# Antibody variants against an anti-sigma factor antagonist

A serine, set where a loop turns into a helix, marked the binding site on the target, an anti-sigma factor antagonist from Micromonosporaceae. All structures and outcomes here were computed, and none was confirmed by experiment.

Target sequence: MTLSITTSTLANGAIEVSPRGEIDVENAYEIREAVGAQLADASPVRIELNMQHVTFIDSVGISALVAAFQLAGVSGVKLVVTRPSRFAHRQLWVTGLLGLFGNPQPHEEAVTTA

Starting antibody Fv: VH: QVQLQESGPGLVKPSETLSLTCTVSGFSDDFINIHWVRQAPGKGLEWLGVILSAGLTVYNTPFTSRLTISVDTSKNQFSLKLSSVTAADTAVYYCARDEEGALDHWGQGTLVTVSS VL: EIVLTQSPDFQSVTPKEKVTITCRASQSVRKLLHWYQQKPDQSPKLLIKHASTLQSGIPSRFSGSGSGTDFTLTINSLEAEDAATYYCQQNYNLQLTFGQGTKLEIK

The predicted pose of the binder on its target:
Amino acid sequence: MTLSITTSTLANGAIEVSPRGEIDVENAYEIREAVGAQLADASPVRIELNMQHVTFIDSVGISALVAAFQLAGVSGVKLVVTRPSRFAHRQLWVTGLLGLFGNPQPHEEAVTTA
Amino acid sequence: QVQLQESGPGLVKPSETLSLTCTVSGFSDDFINIHWVRQAPGKGLEWLGVILSAGLTVYNTPFTSRLTISVDTSKNQFSLKLSSVTAADTAVYYCARDEEGALDHWGQGTLVTVSS
Amino acid sequence: EIVLTQSPDFQSVTPKEKVTITCRASQSVRKLLHWYQQKPDQSPKLLIKHASTLQSGIPSRFSGSGSGTDFTLTINSLEAEDAATYYCQQNYNLQLTFGQGTKLEIK
């Protein structure tokens, strides 16, 4: 089980952090570290956590998302979730955390258009 | 050494609010998640909720309207309040630390009896 | 809600015997299941984390196995001090649940 994280700068100055795969105890810290690095290096206007490719997340992963949100908040940067996979959306929904992350709509795996 | 200690009144009247404190020491981590779990006499363990290191809370769904968990970070003290109690809320109440999704350190527990 | 159902509810056992306790989840929890021991008038103690990882200080006679929905706690040579109630718990998300418990007594 692996997690990959990509980061890109959007035209509006937001940073998109895009985890792909499974978020669990062995790799959840990588989410917080990726967000922290962007806060230190890039001074983003906002961080968007694109979760469309997250296929699994447990309580440790959810706690890491909350920690990343808090870290951004200390720097005055808003962190939201965008395009959560149906699984990721469900996990945030059952824990009552959708509102914290901007009330994202569930996203099914997109049909490849490229 | 990690230690957790629950404290609070052992007797609470029906319809009032149960209020407990968990004092935590011995942690070196910046991120501490504290859970509350209770156990009615002769019954099993029931998870009540967690407060995450950021001060955010997740409650067991049936308790959402009555339960408040909070922290005073200056004192490393965590609080539990359960409103509108009945005899069904009589239990031993524990606080416990989350380690990788499991609860690896528990307080001694404190019995709270709800009785007129 | 993820329901954990333990079996048996109660077992009377003789020292030195092998004891097995099962925990069945209402949906897959992968390996996100933990085992606790609770002796009378004591707090629960974590024995096994993530289905099979024995915790420091826990005797090697304890072991855990399983994944998905079916999990087993095994005590390979029961000691008198193992008389206790045992619970499973899952953390598939932040809505934690416990099994109903399995009480072991010494014959």

Numbering ran sequentially along each chain rather than following an antibody scheme. At the start, light Asn91 hydrogen-bonded to that serine, target Ser59, while heavy CDR-H2 lay against target Val66 and Gln70. Each variant was ranked against the baseline, the best design up to that point.

## CDR-L3 and the heavy loops along the helix

With heavy A102G in CDR-H3 and light L94I in CDR-L3, predicted affinity fell sharply. Heavy Ala102 had made no consistent target contact, whereas light Leu94 had nestled among target Ser59, Ile62 and Thr95. The variant could not be placed reliably. Isoleucine's branch near the backbone may have fitted poorly, but the two effects could not be separated.

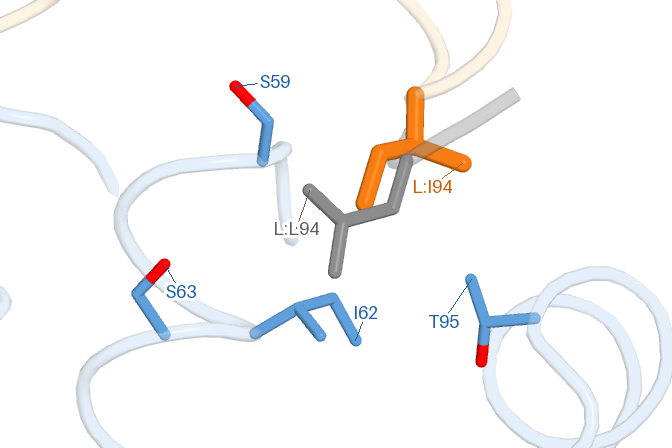
Light L94I near target Ser59, Ile62 and Thr95, with the old side chain gray, the new one orange and target residues blue. Each close-up shows one of several predicted models, with close polar atoms joined by dashes; a bond that most other predictions lack is treated as absent in the text.

Heavy L52F, in CDR-H2, was predicted to destabilize the complex greatly. The leucine had rested on target Val66, and with phenylalanine no dependable binding arrangement emerged. The larger ring was perhaps hard to accommodate in these surroundings.

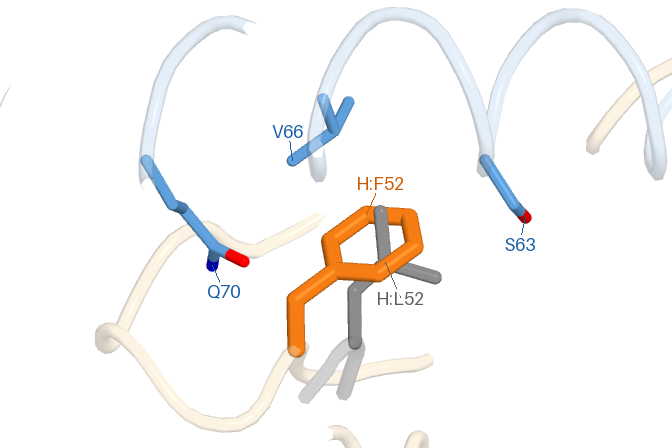
Heavy L52F beside target Ser63, Val66 and Gln70.

The modelled interface deteriorated severely with light N91R. The asparagine had hydrogen-bonded to target Ser59 through both backbone and side chain. A long, charged arginine probably could not reproduce that close polar fit, though its position remained uncertain.

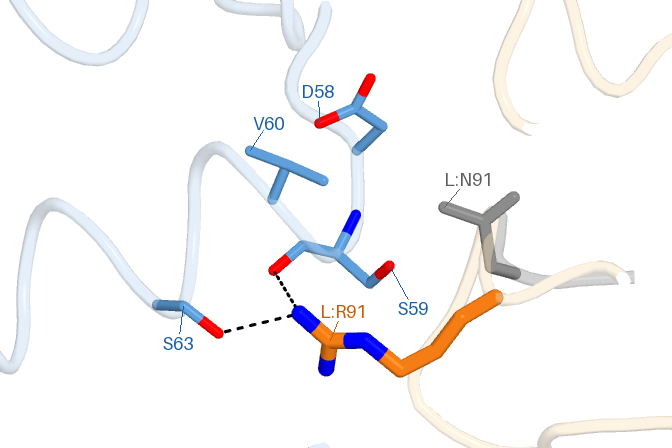
Light N91R among target Asp58, Ser59, Val60 and Ser63.

Pairing heavy F31E in CDR-H1 with heavy L52F made predicted affinity rise substantially, and both entered the baseline. Heavy Phe31 had only grazed target Arg32 and Gln70, and the glutamate held no stable contact here. Heavy Phe52 covered target Ser63 as well as Val66. Elsewhere, heavy Leu56 gained packing against target Phe69, heavy Val58 against target Leu97, and light Asn91 against target Ser59. Since L52F alone had fared badly, its value apparently depended on heavy position 31, perhaps because two rings crowded this region. F31E was never tested alone.

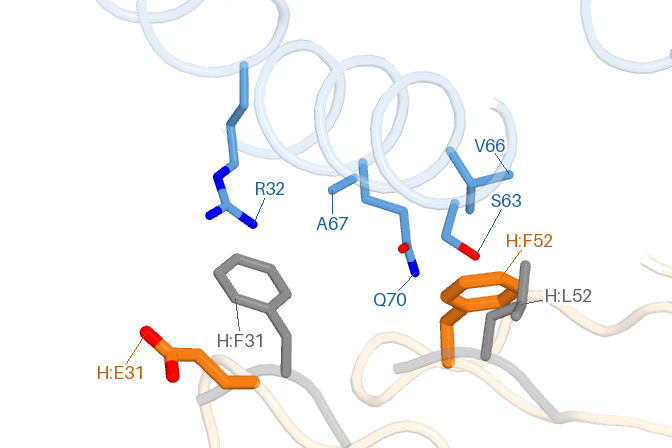
Heavy F31E and L52F with target Arg32, Ser63, Val66 and Gln70.

Heavy F52V together with light N93Q was predicted to be strongly destabilizing. Heavy Phe52 had spanned target Ser63 and Val66, and light Asn93 had touched target Val94. Valine offers less reach and glutamine more, but without a trustworthy model of the complex neither could be singled out.

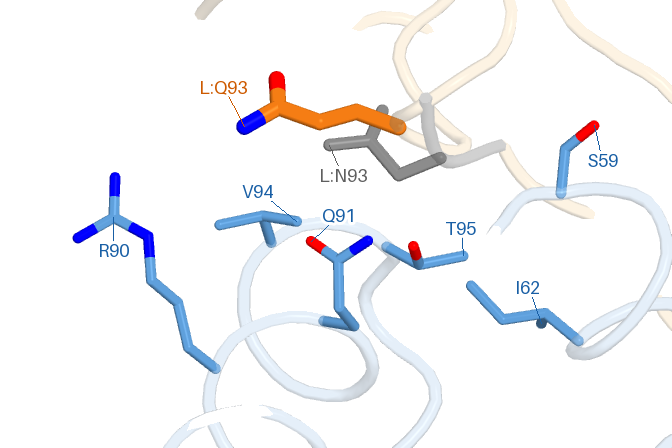
Light N93Q, superimposed on the earlier design's pose, near target Gln91, Val94 and Thr95.

## The light loops around target Phe56 and Ser59

Predicted affinity fell steeply for light Y92A. This CDR-L3 tyrosine had lain against target Phe56, Phe87 and Gln91, with a backbone hydrogen bond to Gln91. The alanine variant had no well-defined placement, plausibly because a methyl group could not cover the aromatic patch.

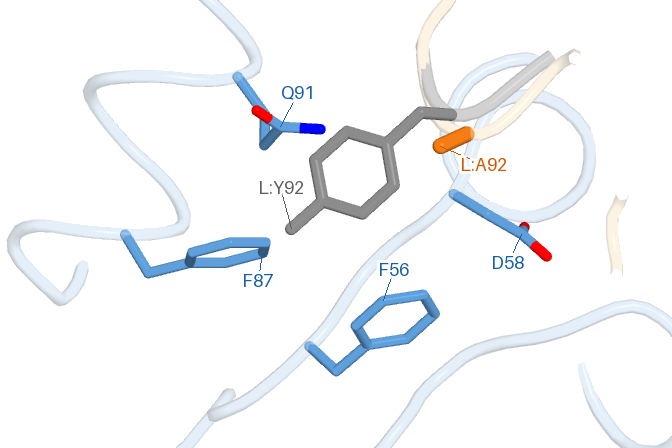
Light Y92A with target Phe56, Phe87 and Gln91.

Under light L94W, the modelled interface deteriorated markedly. Leucine had occupied the space between target Ser59, Ile62 and Thr95. The broad indole was probably too large for it, although the bound geometry was unresolved.

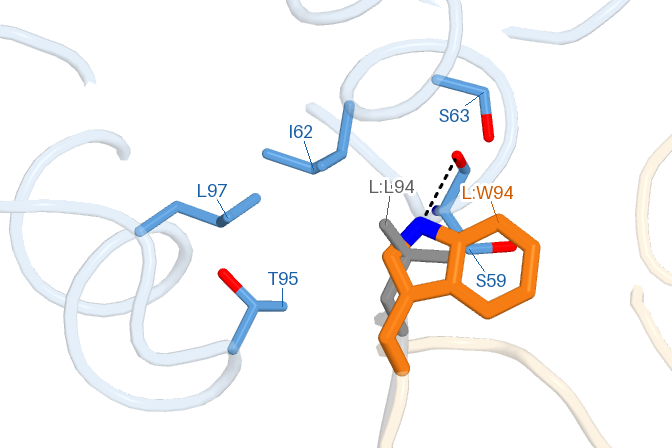
Light L94W near target Ser59, Ile62, Thr95 and Leu97.

Light R30L, in CDR-L1, brought a large fall in predicted affinity. Leucine preserved the arginine's contact with target Phe56 but lost its salt bridge to target Glu22. Packing also disappeared between heavy Leu56 and target Phe69, and between light Asn91 and target Ser59. Hydrophobic contact alone seemed insufficient beside this acidic loop residue.

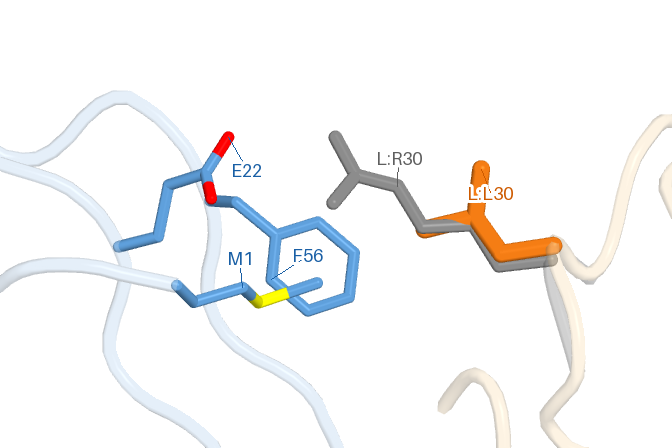
Light R30L beside target Glu22 and Phe56.

The combination of heavy V58H in CDR-H2 and light N91S was predicted to destabilize the complex severely. Heavy Val58 had contacted target Thr95 and Leu97, while light Asn91 had held target Ser59. No reliable new contacts could be read. Histidine may have been too polar or bulky, or serine too short.

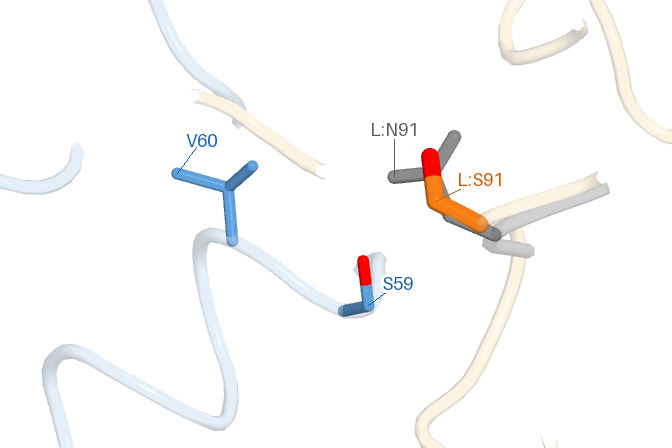
Light N91S next to target Ser59 and Val60.

For light L94F, predicted affinity fell far below the baseline. The leucine's fit against target Ser59, Ile62 and Thr95 gave way to an uncertain arrangement. As with tryptophan, a rigid ring appeared to be the wrong shape, despite being hydrophobic.

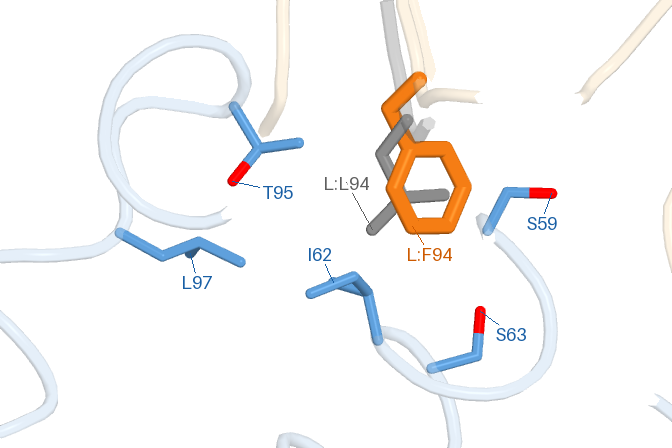
Light L94F among target Ser59, Ile62, Thr95 and Leu97.

## The surface around target Val94 and Thr95

With light Q95M in CDR-L3, the modelled interface improved, and the substitution was carried forward. Glutamine had only brushed target Val94 and Thr95, whereas methionine settled against both. Its flexible, nonpolar chain probably suited their methyl groups. Light Asn91 lost its packing against target Ser59 but kept the hydrogen bonds.

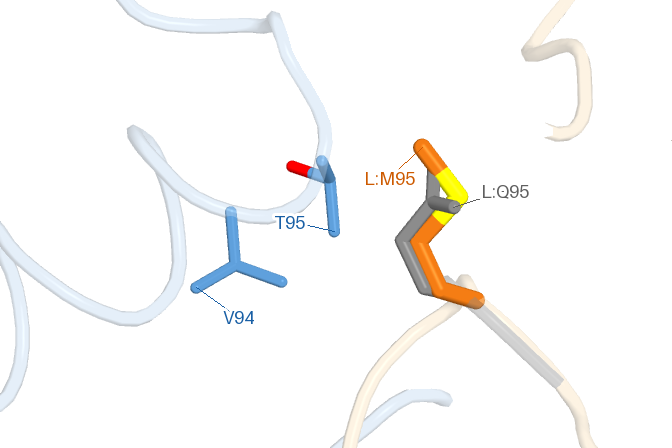
Light Q95M beside target Val94 and Thr95.

At the same position, light M95Y was predicted to destabilize the complex greatly. Methionine had lain along target Val94 and Thr95, but the tyrosine variant could not be positioned with confidence. A stiff ring was presumably less able to follow that surface.

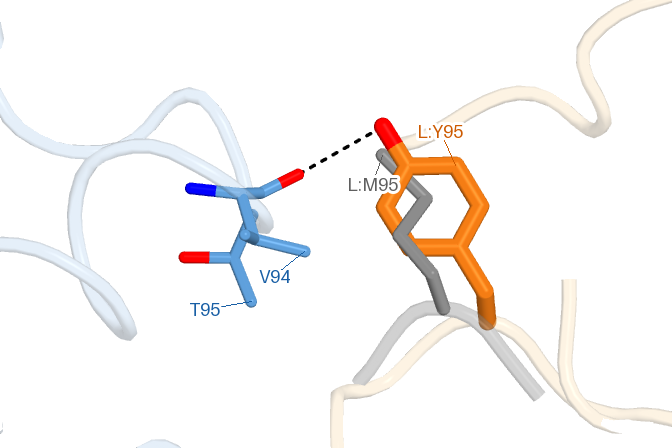
Light M95Y beside target Val94 and Thr95.

Heavy E31F with light L94I caused predicted affinity to fall sharply. In this baseline, heavy Glu31 had formed a salt bridge with target Arg32, which phenylalanine exchanged for packing against target Arg32 and Ala67. Light Ile94 still reached target Ser59 and Thr95 but missed Ile62. Light Met95 also lost target Val94, while heavy Asn33 gained a hydrogen bond to target Ser63. The missing charge pair, the poorer CDR-L3 fit or both could have been responsible.

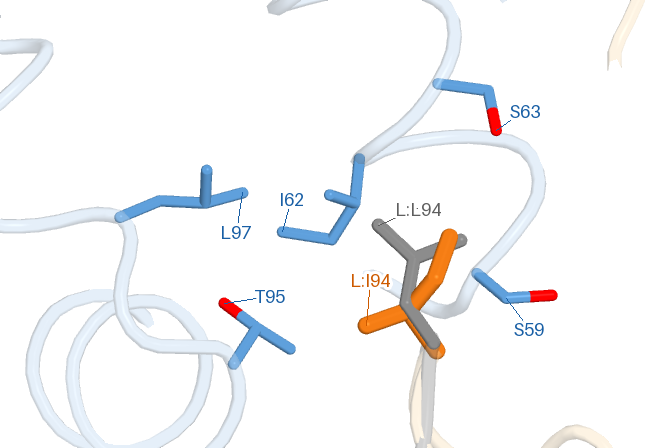
Light L94I with target Ser59, Ile62, Ser63 and Thr95.

## The margins of the site

The modelled interface deteriorated greatly when heavy V58W accompanied light R30M. Heavy Val58 had touched target Leu97, and light Arg30 had paired with target Glu22 while leaning on Phe56. The variant's orientation was unreliable. Methionine could not supply the charge, echoing light R30L, but tryptophan's bulk may also have mattered.

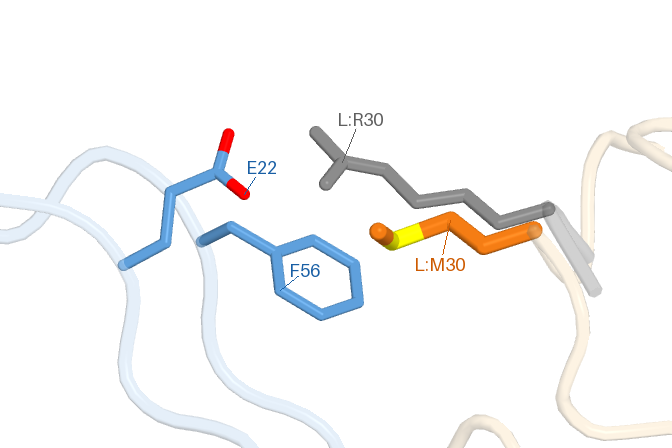
Light R30M, superimposed on the earlier design's pose, near target Glu22 and Phe56.

Heavy A54G, in CDR-H2, was predicted to stabilize the complex and joined the baseline. Alanine's packing against target Gln70 was replaced by a backbone hydrogen bond to the same residue. Removing the methyl group may have let the loop approach more closely or turn more freely.

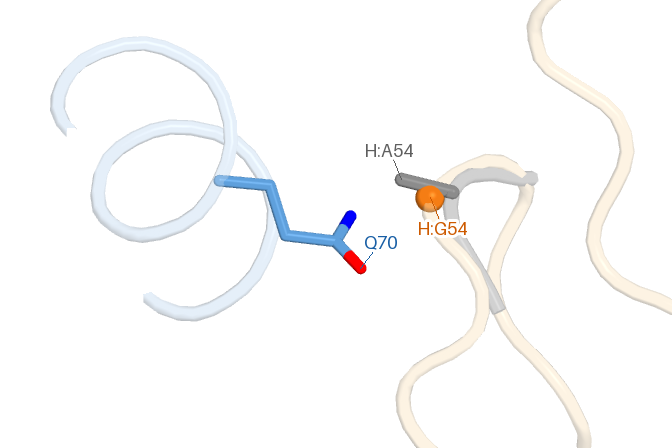
Heavy A54G next to target Gln70.

After heavy E100R in CDR-H3, predicted affinity fell steeply. Glutamate had rested against target Val25, and the arginine variant lacked a credible placement. No salt bridge had been seen here, so the contacts did not reveal whether charge or size was responsible.

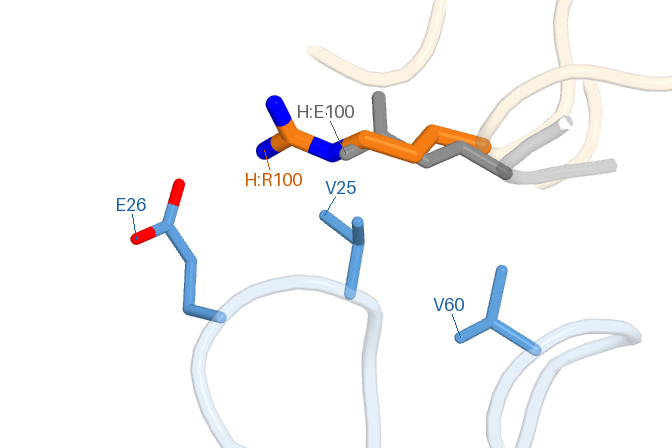
Heavy E100R near target Val25, Glu26 and Val60.

## The interface as a whole

The best design carried heavy F31E, L52F and A54G with light Q95M, and its predicted affinity stood far above that of the start.

Final antibody Fv: VH: QVQLQESGPGLVKPSETLSLTCTVSGFSDDEINIHWVRQAPGKGLEWLGVIFSGGLTVYNTPFTSRLTISVDTSKNQFSLKLSSVTAADTAVYYCARDEEGALDHWGQGTLVTVSS VL: EIVLTQSPDFQSVTPKEKVTITCRASQSVRKLLHWYQQKPDQSPKLLIKHASTLQSGIPSRFSGSGSGTDFTLTINSLEAEDAATYYCQQNYNLMLTFGQGTKLEIK

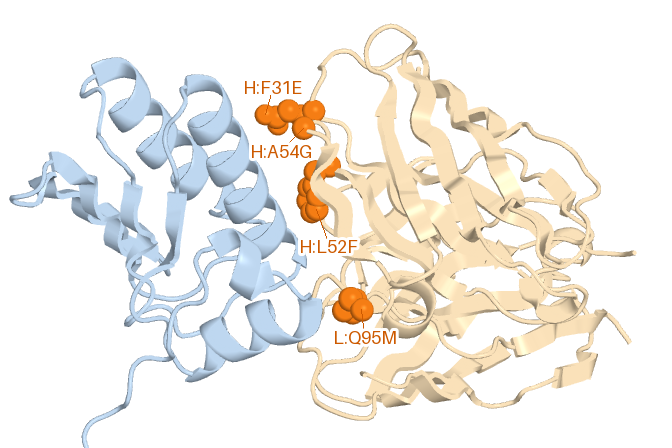
The whole final complex, with the target pale blue, the binder pale orange and side chains that differ from the start as orange spheres.

On the light chain, the predictions favored a closely fitted CDR-L3: Asn91 to hydrogen-bond with target Ser59, aromatic Tyr92 against target Phe56 and Phe87, Leu94 reaching target Ile62, and flexible, nonpolar Met95 over target Val94 and Thr95. They also favored positively charged light Arg30 beside target Glu22.

On the heavy chain, they favored Phe52 over target Ser63 and Val66 when accompanied by heavy Glu31, and Gly54 for a backbone hydrogen bond to target Gln70. Heavy Leu56 and Val58 supplied aliphatic contacts, and heavy Glu100 was preferred to arginine. The changes they disfavored most clearly on the light chain were aromatic rings at 94 or 95, arginine at 91, removal of the ring at 92 and loss of the charge at 30.